# Reading a minibinder's interface with a solute-binding protein

The target was a solute-binding protein family 3/N-terminal domain-containing protein from Cyanobacteriota, or possibly one domain of it.

Target sequence: MGLFLILTVTACGGSPNAVDANSEPASLDPKTEVSETASADAANGAEGAVATNSAEVTLTLAGDGVRATNAQTGETQDVAFESDIALAQTAVAAALEESAEMGTNAECGAGPMTFATYPNGFTLNAMQDQFVGWSVRDEMGSAELTTAEGIRVGKTLAELEKAYQVEVFESSLGTEFNAEDQLFGLLSSNQPDAVITYLWAGIGCNFR

Starting binder, 75 residues: MKIDFEEVYQIIKENFPENPYIQDFYDYYEENDGYNGGLLSDEQFRFYIDYYRDEEQFRYILIYAKRLWKLRNPQ

The site on the target combined nonpolar side chains (Phe81, Met127, Val132, Phe184, Trp200, Ile203), acidic ones (Glu82, Glu167, Glu176, Asp181) and loops around Gly109 and Gly204. The binder laid helix 4 across it, with further contacts from helices 1 and 3 and its loops.

All structures and outcomes here were computed predictions, with nothing measured experimentally. Each mutant was built on, and compared with, the best design so far, called the reference.

## Asp54 to Asn and Gln57 to Tyr

The first mutant changed two binder loop residues. Asp54 had no stable contact, while Gln57 lay against target Gly109 and Ala110 and hydrogen-bonded to Asn206 and the Gly204 backbone.

Predicted affinity was about maintained, and the start remained the reference. Asn54 grazed target Arg208, and Tyr57 rested on Gly109 and Arg208. Ring packing may have offset the lost hydrogen bonds.

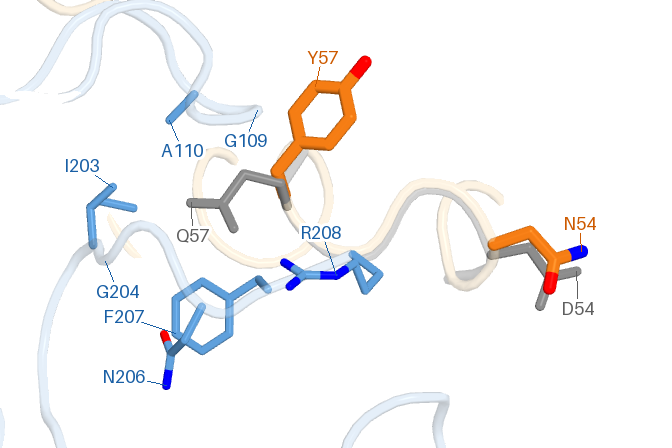
Asp54 to Asn and Gln57 to Tyr, with old side chains gray, new ones orange and target residues, including Gly109, Asn206 and Arg208, blue. Throughout, dashed lines are the polar contacts of just the one model drawn; the text counts only contacts that most of the models share.

## Gln57 to Trp

This edit alone replaced the same glutamine, the partner of target Gly204 and Asn206, with a large ring.

Modelled binding held about steady, leaving the reference unchanged. Trp57 lay against target Gly109, Ala110, Cys205 and Phe207, again suggesting an even trade of hydrogen bonds for packing.

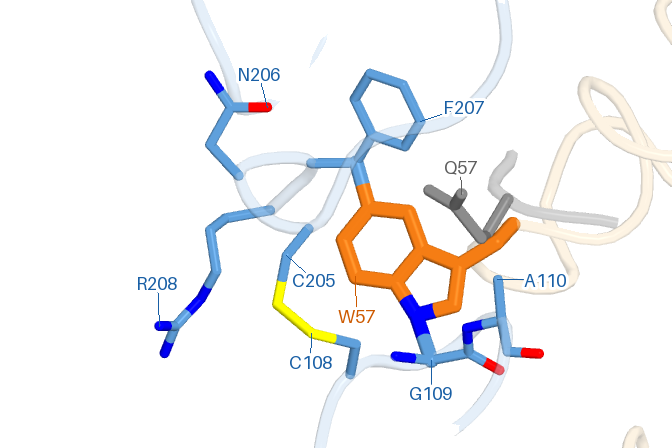
Gln57 to Trp beside target Gly109, Ala110, Cys205 and Phe207.

## Glu56 to Trp

Binder Glu56 hydrogen-bonded to target Ser172 but sat near the like charge of Glu176.

Tryptophan left computed binding essentially flat and was not kept. It only brushed target Gly109 and Arg208, so any relief from repulsion may have been cancelled by lost contacts, including that with Ser172.

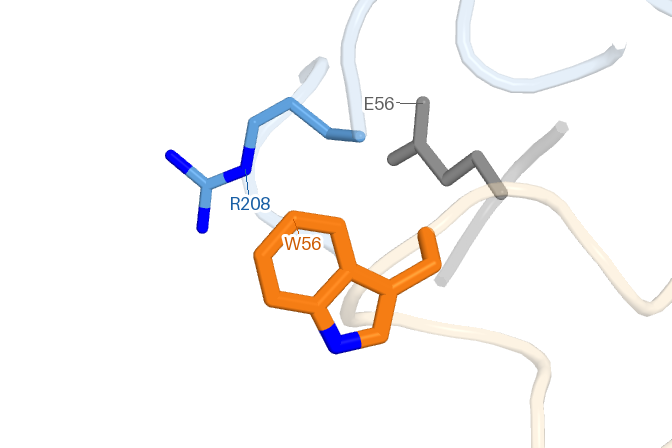
Glu56 to Trp near target Arg208, with the old binder laid onto the new pose.

## Glu56 to Asp

This edit shortened the binder's acid near target Ser172 and Glu176 while preserving its charge.

According to the model, it probably did not alter affinity, and the reference stood. Asp56 formed a salt bridge with target Arg208 but lost Ser172 and stayed near Glu176, apparently exchanging one polar partner for another.

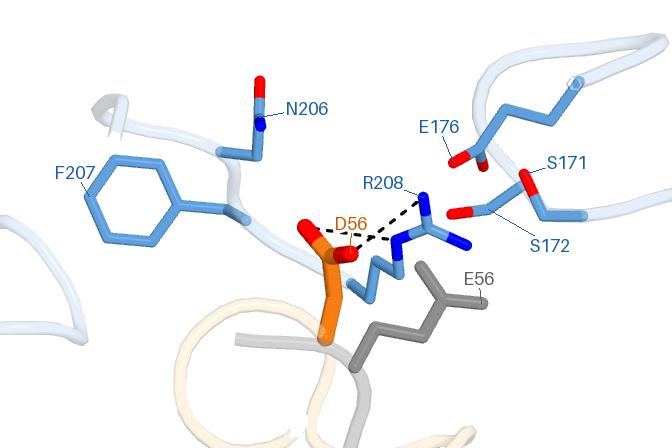
Glu56 to Asp among target Ser172, Glu176 and Arg208.

## Phe45 to Tyr

This edit added a hydroxyl to Phe45, a binder helix 3 residue with no lasting target contact.

Predicted affinity increased, and the mutant became the reference. Tyr45 made no lasting contact either, and binder Gln57 lost its contacts with target Ala110 and Asn206. The contacts did not explain the gain.

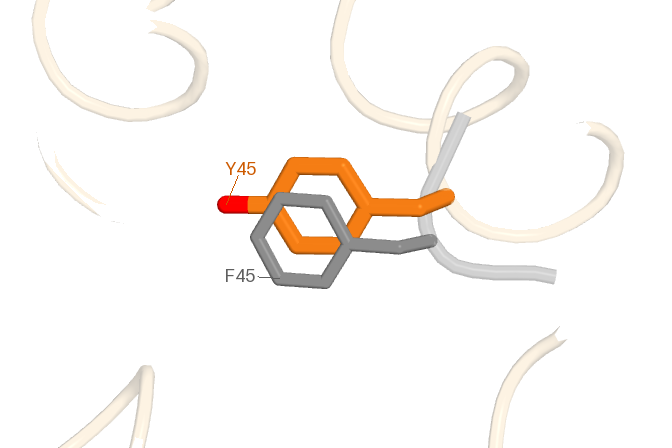
Phe45 to Tyr, with no target residue close enough to draw.

## Arg67 to Met

In the reference, Arg67 on binder helix 4 touched target Asp64 and Gln182 and hydrogen-bonded to the Asp181 backbone.

Modelled binding improved with methionine, which was carried forward. Met67 lay against target Asp64 and Phe81. A flexible nonpolar chain plausibly suited the Phe81 ring in this background, although contacts elsewhere also changed.

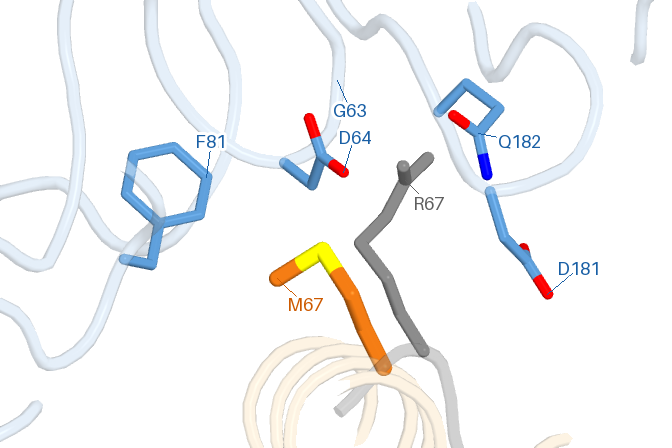
Arg67 to Met among target Asp64, Phe81, Asp181 and Gln182.

## Asn15 to Arg and Leu71 to Arg

Asn15 on binder helix 1 made a backbone hydrogen bond to target Gln128. Leu71 on binder helix 4 touched target Asp64.

Computed binding went up, and both edits entered the reference. Arg15 kept the backbone bond, formed a salt bridge with target Glu82, lay along Gln130 and hydrogen-bonded to Gln128 and the Met127 backbone. Arg71 hydrogen-bonded to the backbone of target Phe81. Target Glu82 also gained a hydrogen bond with binder Tyr64 and lost its salt bridge to binder Arg72. Long hydrogen-bond donors seemed to suit this polar patch, but neither edit could be credited alone.

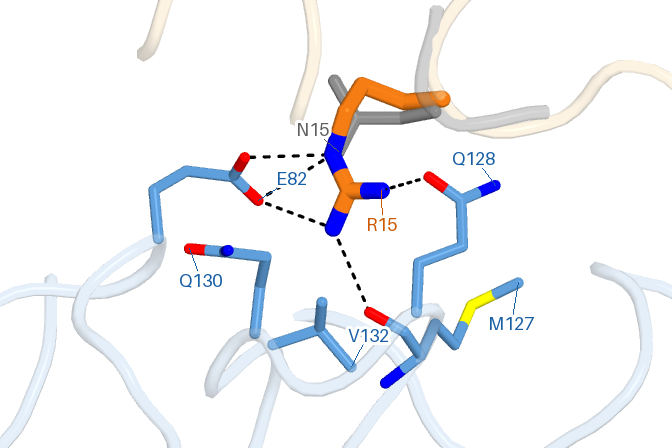
Asn15 to Arg beside target Glu82, Met127, Gln128 and Gln130.

## Arg15 to Leu and Arg53 to Ile

Binder Arg15 linked target Glu82 with the segment around Gln128, whereas binder loop residue Arg53 only grazed target Arg208.

The model indicated much lower affinity, and both edits were dropped. The pose shifted, Leu15 scarcely reached target Glu82 and Gln130, and Ile53 had no stable partner. Losing Arg15's polar network was the likelier cause, since leucine offers neither charge nor side-chain hydrogen bonds, though the edits were not separated.

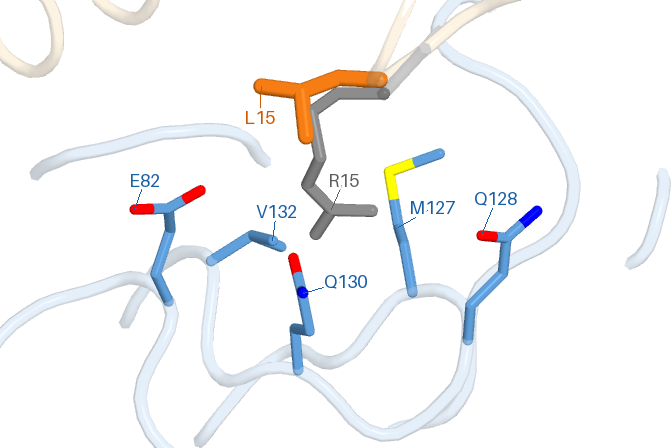
Arg15 to Leu beside target Glu82, Gln128 and Gln130.

## Gln57 to Asp and Arg71 to Val

Binder Gln57 now touched target Phe207 and hydrogen-bonded to the Gly204 backbone, while binder Arg71 bonded to the backbone of target Phe81.

Predicted affinity decreased sharply, so the reference stood. Neither new residue held a contact, the pose moved, and binder Arg15 and Phe16 lost some of theirs. Removing donors to the target's backbone, or adding an acid near an acidic site, could have contributed.

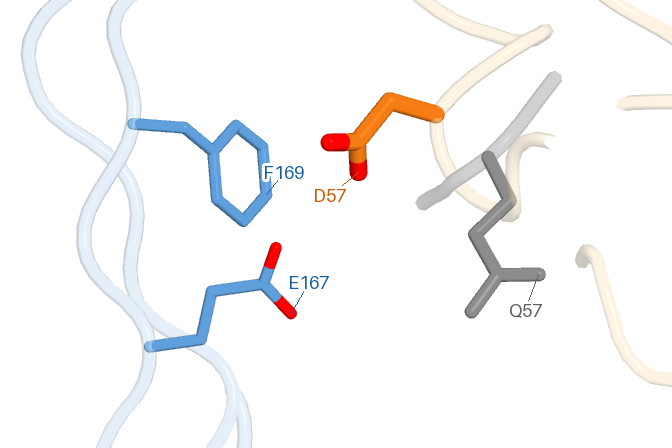
Gln57 to Asp with target Glu167 and Phe169, the old binder laid onto the new pose.

## Arg53 to Ala and Met67 to Val

Both edits shortened binder side chains: Arg53 had brushed target Arg208, and Met67 had rested on target Asp64 and Phe81.

Modelled binding stayed about level, and neither edit was kept. Ala53 had no stable contact, and Val67 retained only Asp64. Binder Leu68 reached target Phe81 and binder Lys66 formed a salt bridge with target Asp181, perhaps compensating for this and for losses at binder Arg15 and Glu18.

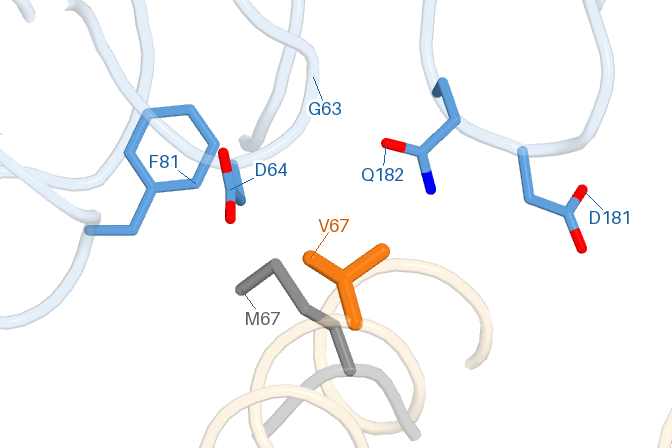
Met67 to Val near target Asp64, Phe81 and Asp181.

## Glu18 to Asp and Tyr60 to Phe

Binder loop residue Glu18 rested on target Pro112. Tyr60 on binder helix 4 touched target Phe184 and hydrogen-bonded to Glu176.

Computed binding was roughly flat, and the reference remained. Asp18 only skimmed target Gly111 and Pro112, while Phe60 lost the hydrogen bond but met target Phe184 and Trp200. The ring probably mattered more than its hydroxyl on this aromatic patch.

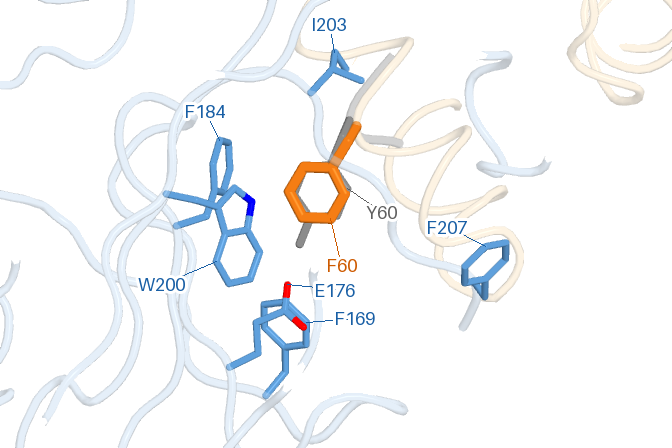
Tyr60 to Phe among target Glu176, Phe184 and Trp200.

## Glu56 to Asp in the later background

This edit recurred in a reference where binder Glu56 only grazed target Gly109, Ala110 and Arg208.

The model suggested no real change in affinity, and Glu56 stayed. Asp56 touched target Gly109 without the earlier salt bridge, consistent with a loosely engaged position where either acid served.

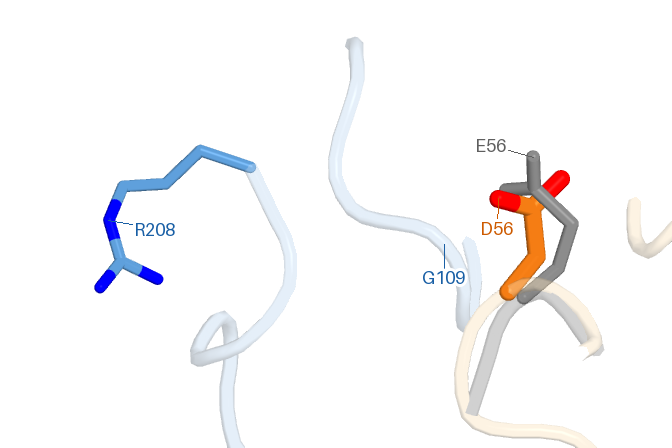
Glu56 to Asp near target Gly109 and Arg208.

## Met67 to Arg

This edit returned binder Met67, which lay against target Asp64 and Phe81, to the starting residue.

Predicted affinity was about maintained, and Met67 stayed. Arg67 touched target Asp181 and Gln182 and hydrogen-bonded to the Gly63 and Asp181 backbones, while binder Lys66 gained a salt bridge to Asp181. Methionine's earlier advantage apparently depended on the background, which had since acquired Arg15 and Arg71.

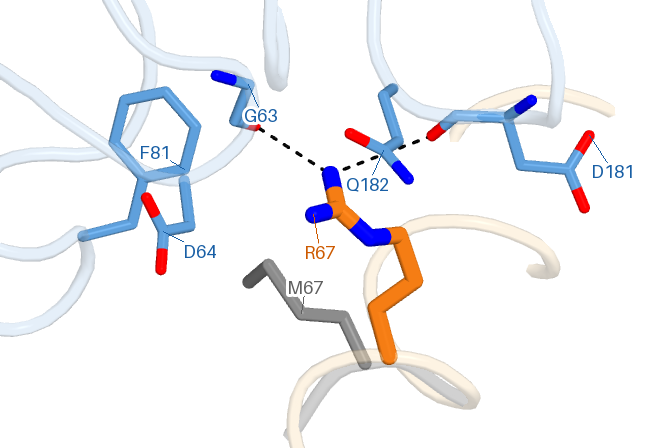
Met67 to Arg among target Gly63, Phe81, Asp181 and Gln182.

## Glu14 to Ile and Glu56 to Lys

This mutant replaced two lightly engaged binder acids. Glu14 on helix 1 brushed target Gln128, and Glu56 skimmed target Gly109, Ala110 and Arg208.

Modelled binding deteriorated greatly, and the mutant was discarded. The binder could not be placed reliably, so no contacts could explain the loss. Repulsion between Lys56 and target Arg208 was one possibility, and a disturbance of helix 1 another.

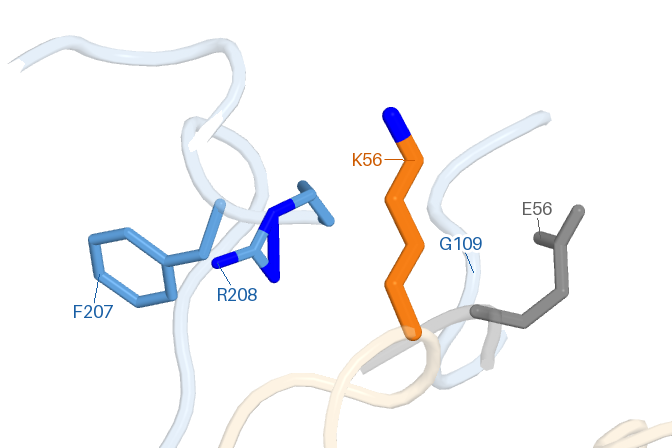
Glu56 to Lys near target Gly109, Phe207 and Arg208, with the mutant laid onto the earlier design's pose.

## Gln57 to Ser

This edit put a small polar residue where binder Gln57 met target Phe207 and the Gly204 backbone.

Computed binding was about flat, and Gln57 stayed. Ser57 touched target Gly109 and hydrogen-bonded to the Arg208 backbone, suggesting that this loop offered alternative partners.

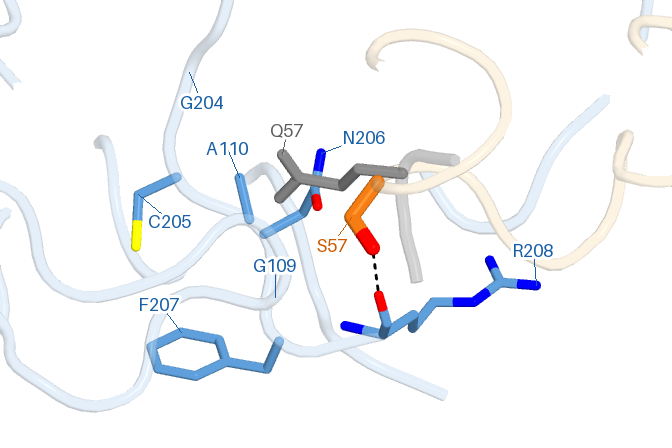
Gln57 to Ser among target Gly109, Gly204, Phe207 and Arg208.

## Arg46 to Tyr and Gln57 to Asn

Arg46 on binder helix 3 formed a salt bridge with target Asp181, and binder Gln57 contacted target Gly204 and Phe207.

According to the model, the pair probably lowered affinity, and it was not kept. Tyr46 had no lasting contact, while Asn57 touched target Gly109 and Asn206 and hydrogen-bonded to the latter's backbone. Because position 57 had tolerated other neutral residues, the lost salt bridge was the likelier cause, though it was not tested alone.

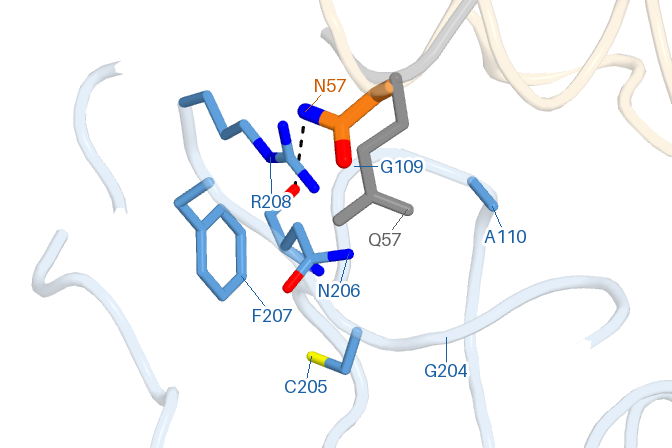
Gln57 to Asn among target Gly109, Gly204, Asn206 and Phe207.

## What this target wants from a binder

The best design combined Phe45 to Tyr, Arg67 to Met, Asn15 to Arg and Leu71 to Arg. Its predicted binding was far better than the start's, with a confidently modelled interface.

Final sequence: MKIDFEEVYQIIKERFPENPYIQDFYDYYEENDGYNGGLLSDEQYRFYIDYYRDEEQFRYILIYAKMLWKRRNPQ

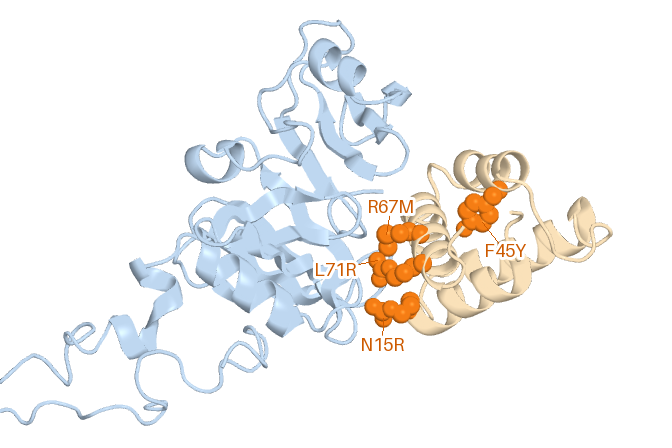
The whole final complex, with the target pale blue, the binder pale orange and side chains that differ from the start as orange spheres.

The predictions favored a nonpolar core. Binder Phe16 covered target Ala110, Met127 and Ile203, binder Tyr64 met target Phe81, Val132 and Ile203, and binder Ile61 and Ile63 added packing, though none of these was varied. At binder position 60, either Tyr or Phe suited target Phe184.

Around that core, they favored long, positive binder side chains: Arg15 at target Glu82 and Gln128, Arg71 at the target's Phe81 backbone, and Arg46 at target Asp181. The evidence for each came from paired edits. Binder Arg59, never edited, formed a similar salt bridge with target Glu167.

Elsewhere on the binder, the predictions favored Tyr45 for no evident reason, and Met67 only in the earlier background. Position 57 accepted neutral residues from Ser to Trp, and position 56 accepted Glu, Asp or Trp. The combinations to avoid, as modelled, were Leu15 with Ile53, Asp57 with Val71, Ile14 with Lys56 and, less severely, Tyr46 with Asn57. Most of these removed an arginine that had a polar partner on the target.